Mutating an antibody Fv against a YcbK family protein

The target is a YcbK family protein from Negativicutes, possibly a single domain of it: MLSKYFYESELECKGYQRGNGCCNGLPADGMNVELMQKLDALREAVQRPVYVTSGYRCPIHNSKVSYATLSFHTKGMAADIYCDGMTVDELADKAVNIGFRGVERNYDMDYVHVDVRPEQYYFVHLNGADYECDGRGNII

The starting heavy and light chains, each numbered sequentially, are: VH: QVKLQQSGAEFVKAGASVKLSCKTSGYRFTTFGMHWVKQSPGQGLEWIGEIDAYFGDTNYNQKFKGKATLTVDKSSSTAYMHLNSLTSEDSAVYYCTSLRNANDSWGQGTTVTVSS VL: DIELTQSPLSLPVSLGDQASISCTSSQSAQNENGQLYLHWYLQKPGQSPKLLIYTASNRASGVPDRFSGSGSGTDFTLKISRVEAADLGIYFCSQRLGGQTTFGGGTKLEIK

Predicted structure:
């Protein structure tokens, strides 16, 4: 297991499984330690499974699913997550409280993006655009 | 208010090099990547590449590999583009830009004129 | 690389006319999840390009509703319902899929 609550297969690049012609697996240096520690802390805080829809993305897979070619997913520093029975806002509020420095409330696709970027940035993804927000999701 | 302030016009001889700058303000420099775009006289826009402002990772258009080198200085919130071995085909206006969705920001452009 | 072809290259109009600009992509401008990465920019004389439309159909902040974008897959259109003097300039389509950003060749909107 990568951590207390998460297996390698949950964080591995999904591109191979989707037939994108890319490798599967994790980054050569592994997943970021702080990310995994904070994901475990989040899992404990919500007391229910936290599902990872996207963890590491290799550059090939990332280029097919994101316009951000230098994404934190390509550095093993990000995860897209959801939790059954919780809204995007409920899960994002928990993630902010855990201390993730990057938190996206993705209302278009109904998930939360979390990352351990060096400097805090919270945002909302709505109708194809990102809008900076405060820690409670209010667009600023 | 987000601002990208580019360095002044460059008048250089063929074979020389030039280093263009793009100083940012009104947002945290390391939050977004920086892109560079070339506009030749009477021509369209060509994307040169991008750089991650925190880690310094780059992604280049293949046409500009070996011609352009992108760097950042986090302490001065400034992105740089170095163009080497200049020819008349490099004479253009060069822009720095965030290339973000609804919040896109562009510098004013820097004109580079290469004489033979 | 994804190639973007714009037509027409020059579009002479009278003020108040309706204008339509086409952008055709050599490959789909949609990712595996159906998200569109086709954008429109306007460059007014003496100015930098400015984003008008993102993700094919969404107007950027401050863009008047007389601008509209449509399309999917490989074929995209920008329409201006009533051209004003402030709309004159060069229009570019752009895409950011496949790890590369590319631009169309431009369409100059100018007075007849």
């Amino acid at each position: 297991m990568l951590s207390k609550y998460f297996y390698e297969s949950e964080l591995e690049c999904k591109g191979y499984q989707r037939g994108n012609g890319c490798c599967n697996g994790l980054p050569a240096d592994g997943m970021n330690v702080e990310l995994m520690q904070k994901l475990d802390a989040l899992r404990e805080a919500v007391q229910r499974p936290v599902y990872v829809t996207s963890g590491y993305r290799c550059p090939i897979h990332n280029s097919k699913v994101s316009y951000a070619t230098l994404s934190f997913h390509t550095k093993g520093m990000a995860a897209d997550i959801y939790c059954d029975g919780m809204t995007v806002d409920e899960l994002a509020d928990k993630a902010v409280n855990i201390g993730f420095r990057g938190v996206e409330r993705n209302y278009d696709m109904d998930y939360v993006h979390v990352d351990v970027r060096p400097e805090q940035y919270y945002f909302v993804h709505l109708n194809g655009a990102d809008y900076e927000c405060d820690g409670r999701g209010n667009i600023i | 208010q987000v601002k990208l302030q580019q360095s002044g016009a460059e008048f250089v001889k063929a074979g020389a090099s030039v280093k263009l700058s793009c100083k940012t303000s009104g947002y945290r420099f390391t939050t977004f990547g920086m892109h560079w775009v070339k506009q030749s006289p009477g021509q369209g826009l060509e994307w040169i590449g991008e750089i991650d402002a925190y880690f310094g990772d780059t992604n280049y258009n293949q046409k500009f590999k070996g011609k352009a080198t992108l760097t950042v200085d986090k302490s001065s919130s400034t992105a740089y583009m170095h163009l080497n071995s200049l020819t008349s085909e490099d004479s253009a206006v060069y822009y720095c830009t965030s290339l973000r969705n609804a919040n896109d920001s562009w510098g004013q452009g820097t004109t580079v004129t290469v004489s033979s | 690389d994804i190639e973007l072809t714009q037509s027409p290259l020059s579009l002479p109009v009278s003020l108040g006319d309706q204008a339509s600009i086409s952008c055709t992509s050599s490959q789909s401008a949609q990712n595996e999840n159906g998200q569109l990465y086709l954008h429109w920019y306007l460059q007014k004389p003496g100015q930098s390009p400015k984003l008008l439309i993102y993700t094919a159909s969404n107007r950027a902040s401050g863009v008047p509703d007389r601008f509209s974008g449509s399309g999917s897959g490989t074929d995209f259109t920008l329409k201006i319902s009533r051209v004003e003097a402030a709309d004159l300039g060069i229009y570019f389509c752009s895409q950011r899929l496949g790890g590369q950003t590319t631009f169309g060749g431009g369409t100059k909107l100018e007075i007849k």

Every structure and outcome here comes from computation, not from experiment.

1. In the variant taking heavy phenylalanine 32 to isoleucine, predicted recognition of the target is far poorer than in the starting design, which serves as the baseline. Heavy Phe32 rests against target Tyr121, whereas the variant cannot be placed reliably on the target. A branched aliphatic side chain may be a poor substitute for a flat ring here. The mutation is dropped.

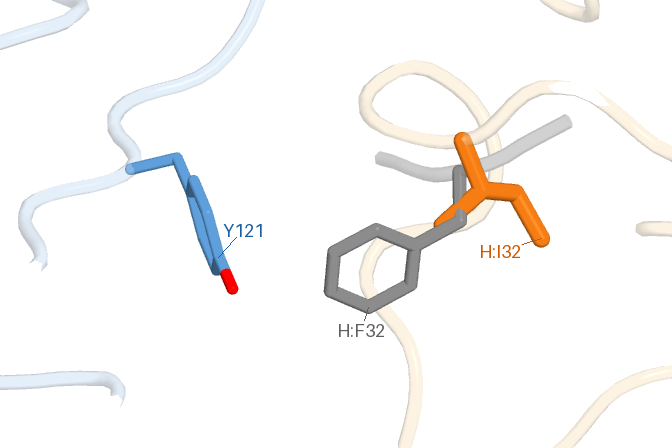
Heavy phenylalanine 32 to isoleucine beside target Tyr121, with the old side chain gray, the new one orange and target residues blue. Dashes in these pictures mark polar contacts in a single prediction; the discussion ignores those that don't recur across predictions.

2. The change is heavy phenylalanine 55 to proline, and the predicted verdict is destabilizing for binding. The ring in CDR-H2 lies against target Phe72, Lys75, Met77 and Pro118. Proline offers less nonpolar surface and constrains the backbone, either of which could explain why no dependable binding mode emerges. The baseline stands.

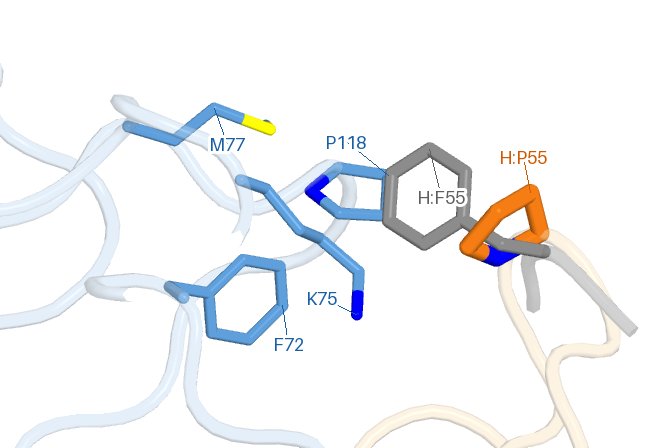
Heavy phenylalanine 55 to proline, with target Phe72, Lys75, Met77 and Pro118.

3. Consider heavy aspartate 57 to tyrosine with light asparagine 31 to tryptophan. The pair is predicted to hurt binding badly. Heavy Asp57 forms a salt bridge with target Lys75, and light Asn31 hydrogen-bonds to the backbone of target Val65. With bulky rings at both positions, the modelled complex becomes uncertain. Lost charge or crowding could be responsible, and neither mutation is kept.

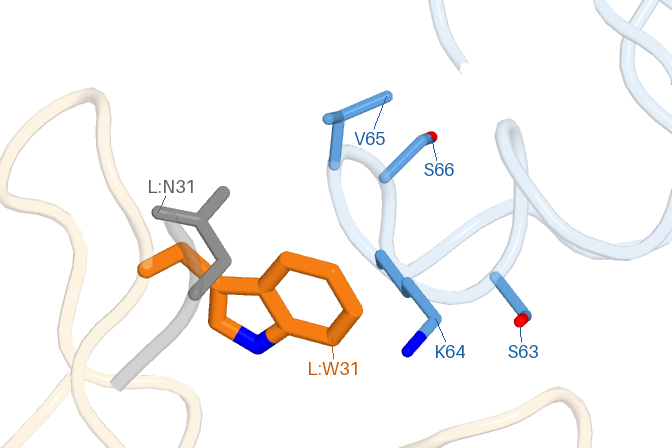
Light asparagine 31 to tryptophan, with the variant laid onto the earlier design's pose beside target Ser63, Lys64, Val65 and Ser66.

4. With light asparagine 31 to glutamate and light tyrosine 54 to threonine, predicted recognition is far poorer than in the baseline. Glutamate cannot donate a hydrogen bond to the target Val65 backbone as asparagine can. Threonine probably lacks the reach of light Tyr54, a framework residue that covers target Gly128 and Ala129 and hydrogen-bonds to target Tyr131. The variant has no reliable placement and is discarded.

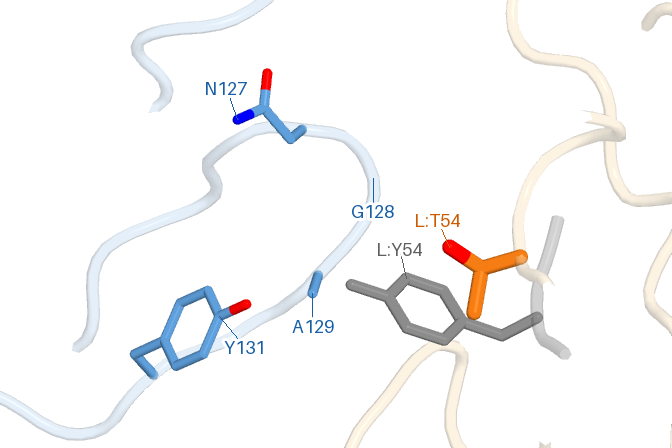
Light tyrosine 54 to threonine, with target Asn127, Gly128, Ala129 and Tyr131.

5. The change is light threonine 55 to serine, and the predicted verdict is roughly neutral. Threonine sits against target Gly128, which the smaller serine only grazes, and heavy Asn101 also loses contact with target Tyr67. The missing methyl group seems to contribute little. The baseline is retained.

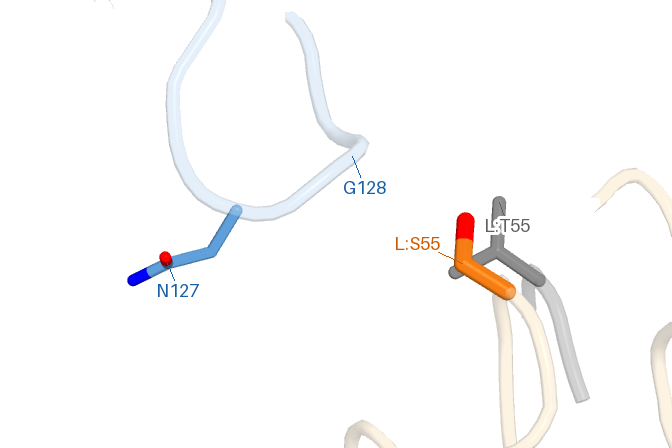
Light threonine 55 to serine, with target Asn127 and Gly128.

6. Consider light glycine 98 to aspartate, which is predicted to help binding. Glycine makes a backbone-to-backbone hydrogen bond with target Ser63, while aspartate instead forms a salt bridge with target Lys64. Pairing this charge from CDR-L3 is the likely benefit. Elsewhere, heavy Arg28 switches from target Glu119 to Glu132 as its salt-bridge partner, and heavy Asp52 meets target Leu70. This variant becomes the baseline.

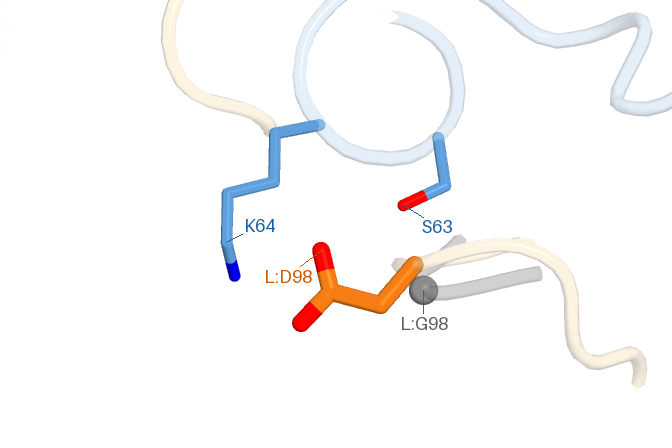
Light glycine 98 to aspartate, with target Ser63 and Lys64.

7. With heavy glutamate 50 to tyrosine and light glutamate 32 to aspartate, predicted recognition is about equal to that of the baseline. Heavy position 50 trades contact with target Leu70 for Thr69. The shorter light Asp32 keeps its contacts with target Lys64 but loses the hydrogen bond to target Asn20. Gains and losses here and nearby may cancel, and neither mutation is adopted.

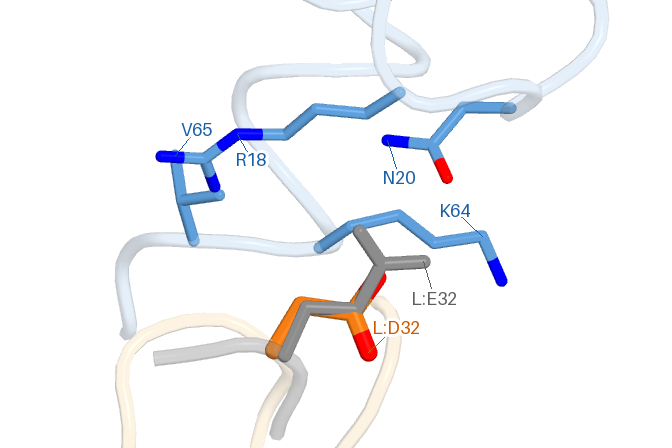
Light glutamate 32 to aspartate, with target Arg18, Asn20, Lys64 and Val65.

8. The changes are heavy tyrosine 54 to phenylalanine and light tyrosine 54 to aspartate, and the predicted verdict is strongly destabilizing. Heavy Phe54 preserves the contact with target Pro118. Light Asp54, however, gives up target Ala129 and the hydrogen bond to Tyr131, and only brushes Asn127. Together with trial 4, this casts suspicion on losing the light-chain ring, although neither trial isolates it. Both tyrosines stay.

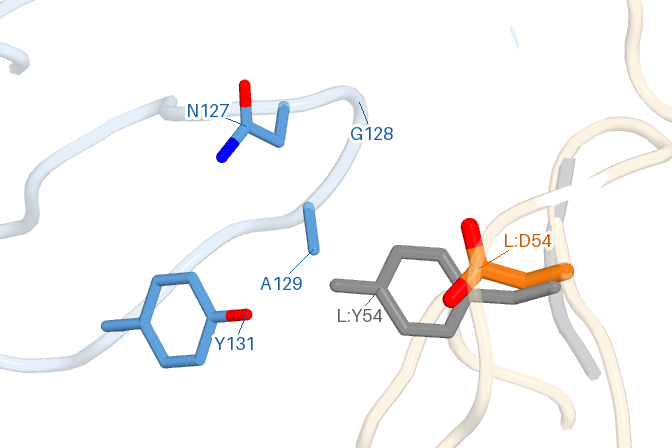
Light tyrosine 54 to aspartate, with target Asn127, Gly128, Ala129 and Tyr131.

9. Consider heavy threonine 31 to arginine with heavy asparagine 101 to isoleucine. The pair is predicted to help binding. Arginine keeps threonine's contact with target Tyr121 and takes over the salt bridge to target Glu132 from heavy Arg28. Isoleucine forfeits a hydrogen bond to the target Gly128 backbone but still touches target Tyr67 and Ala129, surfaces that should suit a nonpolar side chain. Either mutation could supply the gain, and both enter the baseline.

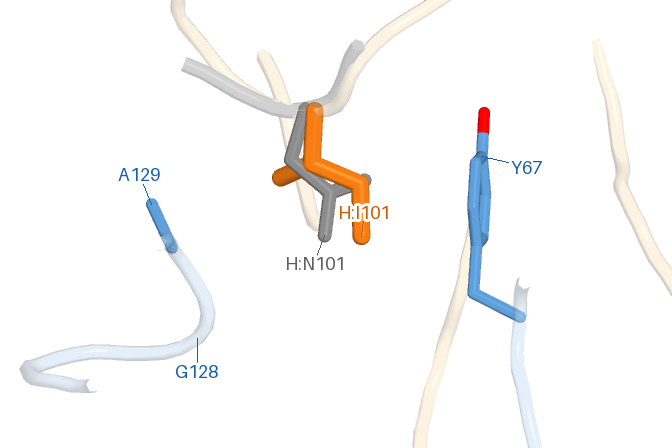
Heavy asparagine 101 to isoleucine, with target Tyr67, Gly128 and Ala129.

10. With heavy arginine 28 to histidine and light aspartate 98 to tyrosine, predicted recognition is poorer than in the baseline. Histidine fails to maintain arginine's contact with target Glu119. Tyrosine recovers the backbone hydrogen bond to target Ser63 but loses the salt bridge to Lys64. The result fits the value of an acid suggested by trial 6, though histidine may share the blame. Both are dropped.

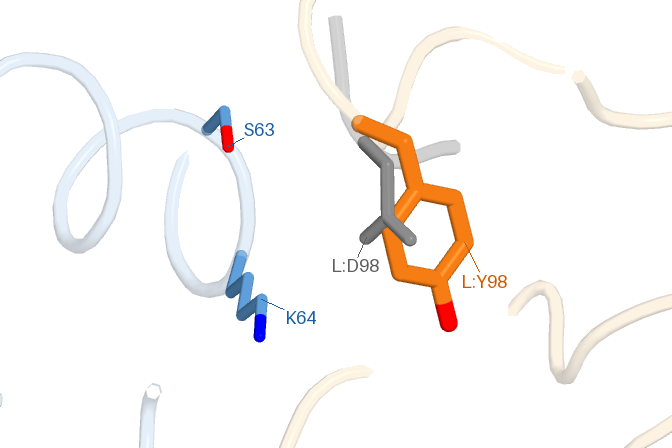
Light aspartate 98 to tyrosine, with target Ser63 and Lys64.

11. The change is heavy arginine 31 to tyrosine, and the predicted verdict is roughly neutral. The ring contacts target Phe72, Arg117, Glu119 and Tyr121, and the residue hydrogen-bonds to the Glu119 backbone. Its salt bridge to target Glu132 disappears, but heavy Arg28 resumes that role, which may compensate. Broader contact brings no clear gain, so heavy Arg31 stays.

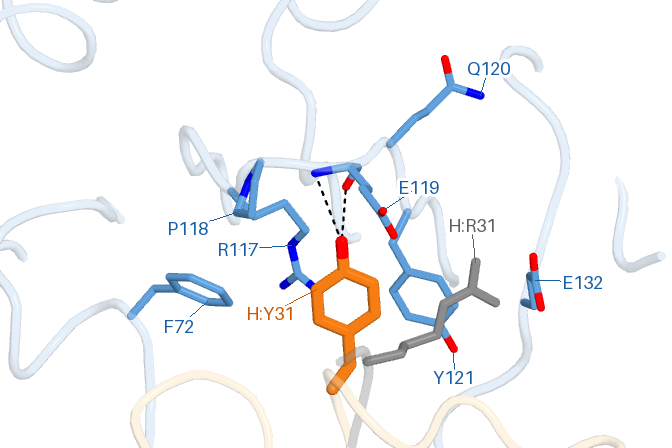
Heavy arginine 31 to tyrosine, with target Phe72, Arg117, Pro118, Glu119, Gln120, Tyr121 and Glu132.

12. Consider heavy arginine 100 to tyrosine with light tyrosine 37 to lysine. The pair is predicted to hurt binding severely. Heavy Arg100 only skims target Tyr121 and Asp130, while light Tyr37 lies against target Tyr67. The variant's position on the target is uncertain. Replacing a ring-to-ring contact with a flexible, charged side chain is a plausible cause, but the arginine may matter too. The baseline stands.

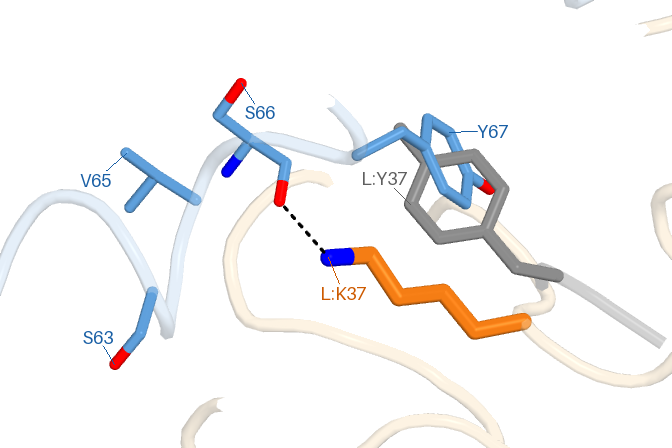
Light tyrosine 37 to lysine, with target Ser63, Val65, Ser66 and Tyr67.

13. With heavy glycine 33 to aspartate and light asparagine 58 to tyrosine, predicted recognition improves over the baseline. Glycine has no lasting target contact, whereas aspartate nestles against target Thr69 and Leu70 and hydrogen-bonds to their backbone. Exposed backbone NH groups are natural partners for a carboxylate. Light Tyr58 turns a glancing contact with target Asn127 into close contact and a hydrogen bond. Both may contribute, and both are carried forward.

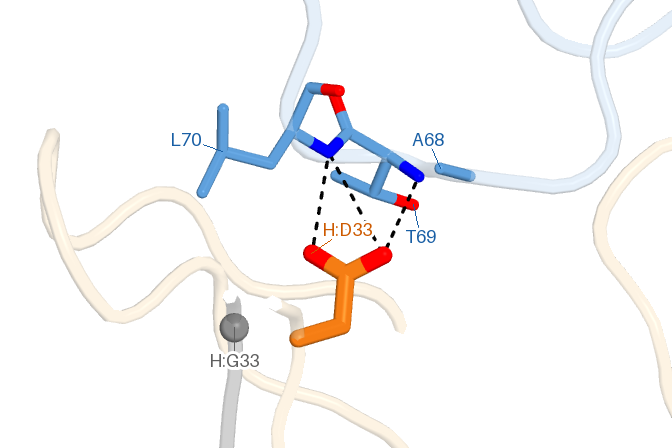
Heavy glycine 33 to aspartate, with target Ala68, Thr69 and Leu70.

14. The changes are heavy phenylalanine 32 to tyrosine and light tyrosine 58 to phenylalanine, and the predicted verdict is roughly neutral. Heavy Phe32, now only lightly touching target Leu70 and Tyr121, gains a hydrogen bond to Tyr121 on becoming tyrosine. Light Phe58 stays against target Asn127 but loses its hydrogen bond. The effects may offset each other, or the rings may matter more than their hydroxyls. The baseline is unchanged.

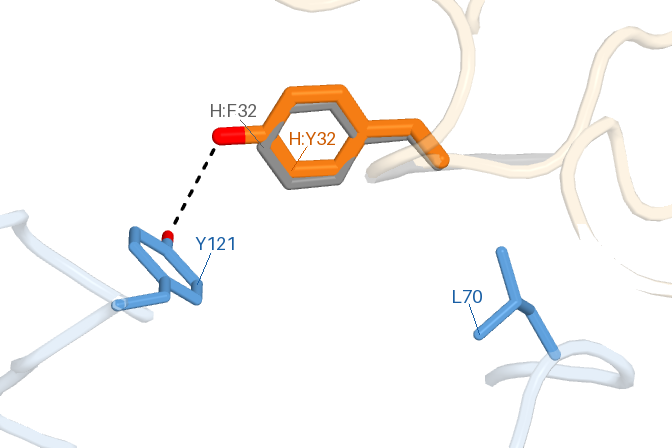
Heavy phenylalanine 32 to tyrosine, with target Leu70 and Tyr121.

15. Consider heavy glutamate 50 to serine with light asparagine 33 to tryptophan. The pair is predicted to hurt binding greatly. Heavy Glu50 hydrogen-bonds to target Thr69, while light Asn33 hydrogen-bonds to target Arg18 and touches Val65. No trustworthy complex is obtained for the variant. Serine may be too short, or tryptophan too bulky, and both are rejected.

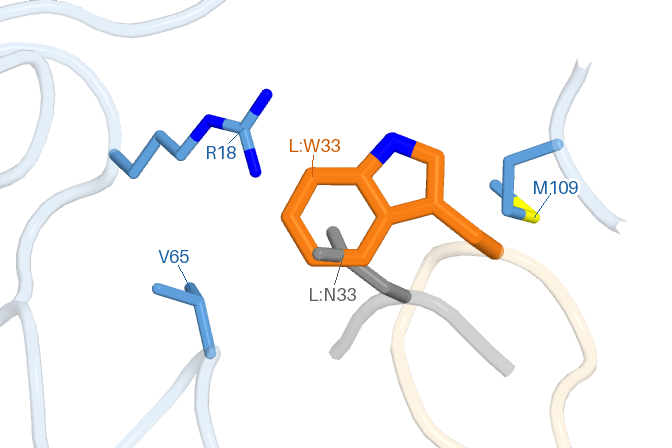
Light asparagine 33 to tryptophan, with target Arg18, Val65 and Met109.

16. With heavy aspartate 33 to glycine and light asparagine 33 to tyrosine, predicted recognition is far poorer than in the baseline. Glycine surrenders the hold on target Thr69 and Leu70. Tyrosine keeps the hydrogen bond to target Arg18 and touches Arg18, Lys64 and Val65, but neighboring light Glu32 loses its hydrogen bond to target Asn20 and its fit against Lys64. Both the missing aspartate and a disturbed CDR-L1 could be costly, and neither mutation is kept.

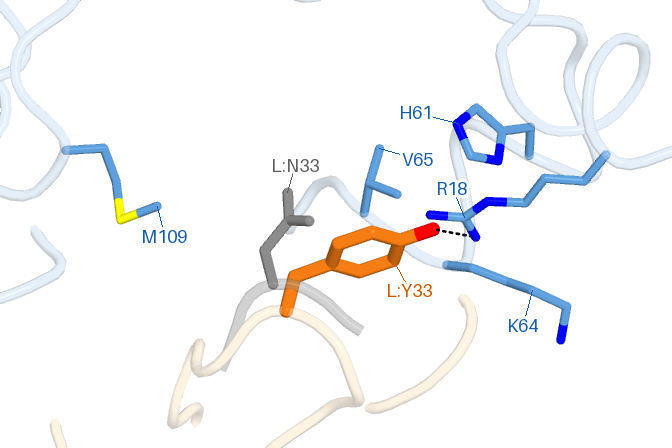
Light asparagine 33 to tyrosine, with target Arg18, His61, Lys64, Val65 and Met109.

17. The changes are heavy phenylalanine 55 to tyrosine and heavy arginine 100 to isoleucine, and the predicted verdict is strongly destabilizing. Tyrosine retains target Phe72 and Lys75 and adds Met77 and Pro118. Isoleucine loses arginine's faint contact with target Asp130, and heavy Asp33 lets go of target Thr69. These contacts do not readily explain so large a decline, though trial 12 also removes heavy Arg100 and fares badly. The baseline stands.

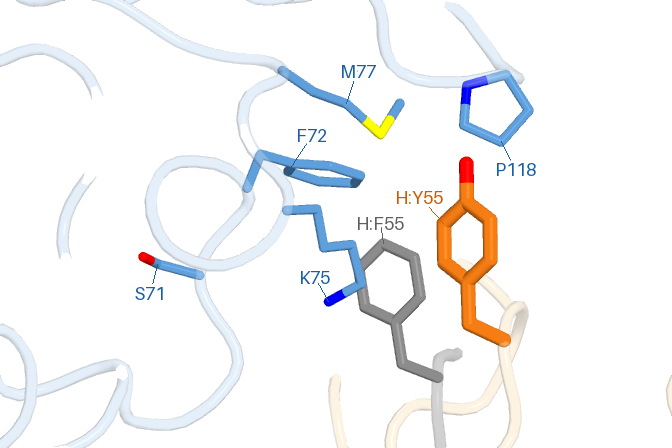
Heavy phenylalanine 55 to tyrosine, with target Ser71, Phe72, Lys75, Met77 and Pro118.

The best design is that of trial 13, with a confidently modelled interface and far better predicted binding than the start. It carries heavy Arg31, Asp33 and Ile101 and light Tyr58 and Asp98: VH: QVKLQQSGAEFVKAGASVKLSCKTSGYRFTRFDMHWVKQSPGQGLEWIGEIDAYFGDTNYNQKFKGKATLTVDKSSSTAYMHLNSLTSEDSAVYYCTSLRIANDSWGQGTTVTVSS VL: DIELTQSPLSLPVSLGDQASISCTSSQSAQNENGQLYLHWYLQKPGQSPKLLIYTASYRASGVPDRFSGSGSGTDFTLKISRVEAADLGIYFCSQRLDGQTTFGGGTKLEIK

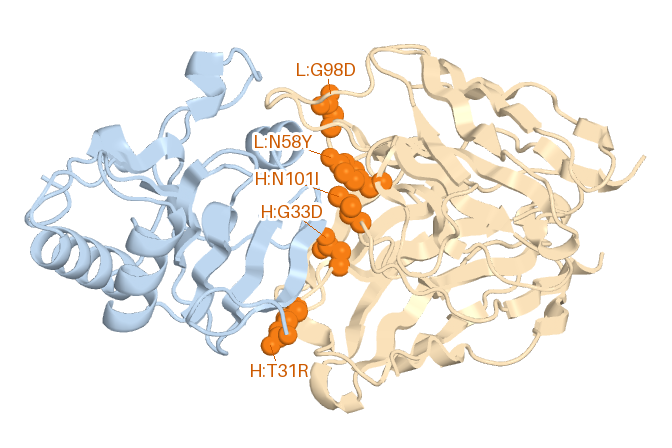
The final complex, with the target pale blue, the binder pale orange and side chains that differ from the start as orange spheres.

The predictions favor acids facing the target's lysines: light Asp98 at Lys64, the one gain traced to a single mutation, and heavy Asp57 at Lys75. Heavy Asp33 engages the backbone of target Thr69 and Leu70, while light Glu32 and Asn33 supply polar partners for target Arg18. Across the interface, heavy Arg28 and Arg31 answer target Glu119 and Glu132, although tyrosine serves about as well at heavy 31.

They also favor rings at heavy 32 near target Tyr121, heavy 54 and 55 around target Phe72, light 37 against target Tyr67, light 54 beside target Tyr131 and light 58 at target Asn127. Nonpolar heavy Ile101 fits between target Tyr67 and Ala129.

The clearest mutations to avoid are isoleucine at heavy 32 and proline at heavy 55. On the weaker evidence of paired mutations, the predictions also discourage shortening light Tyr54, putting lysine at light 37, placing large rings at light 31 or 33, and removing heavy Asp33 or Arg100.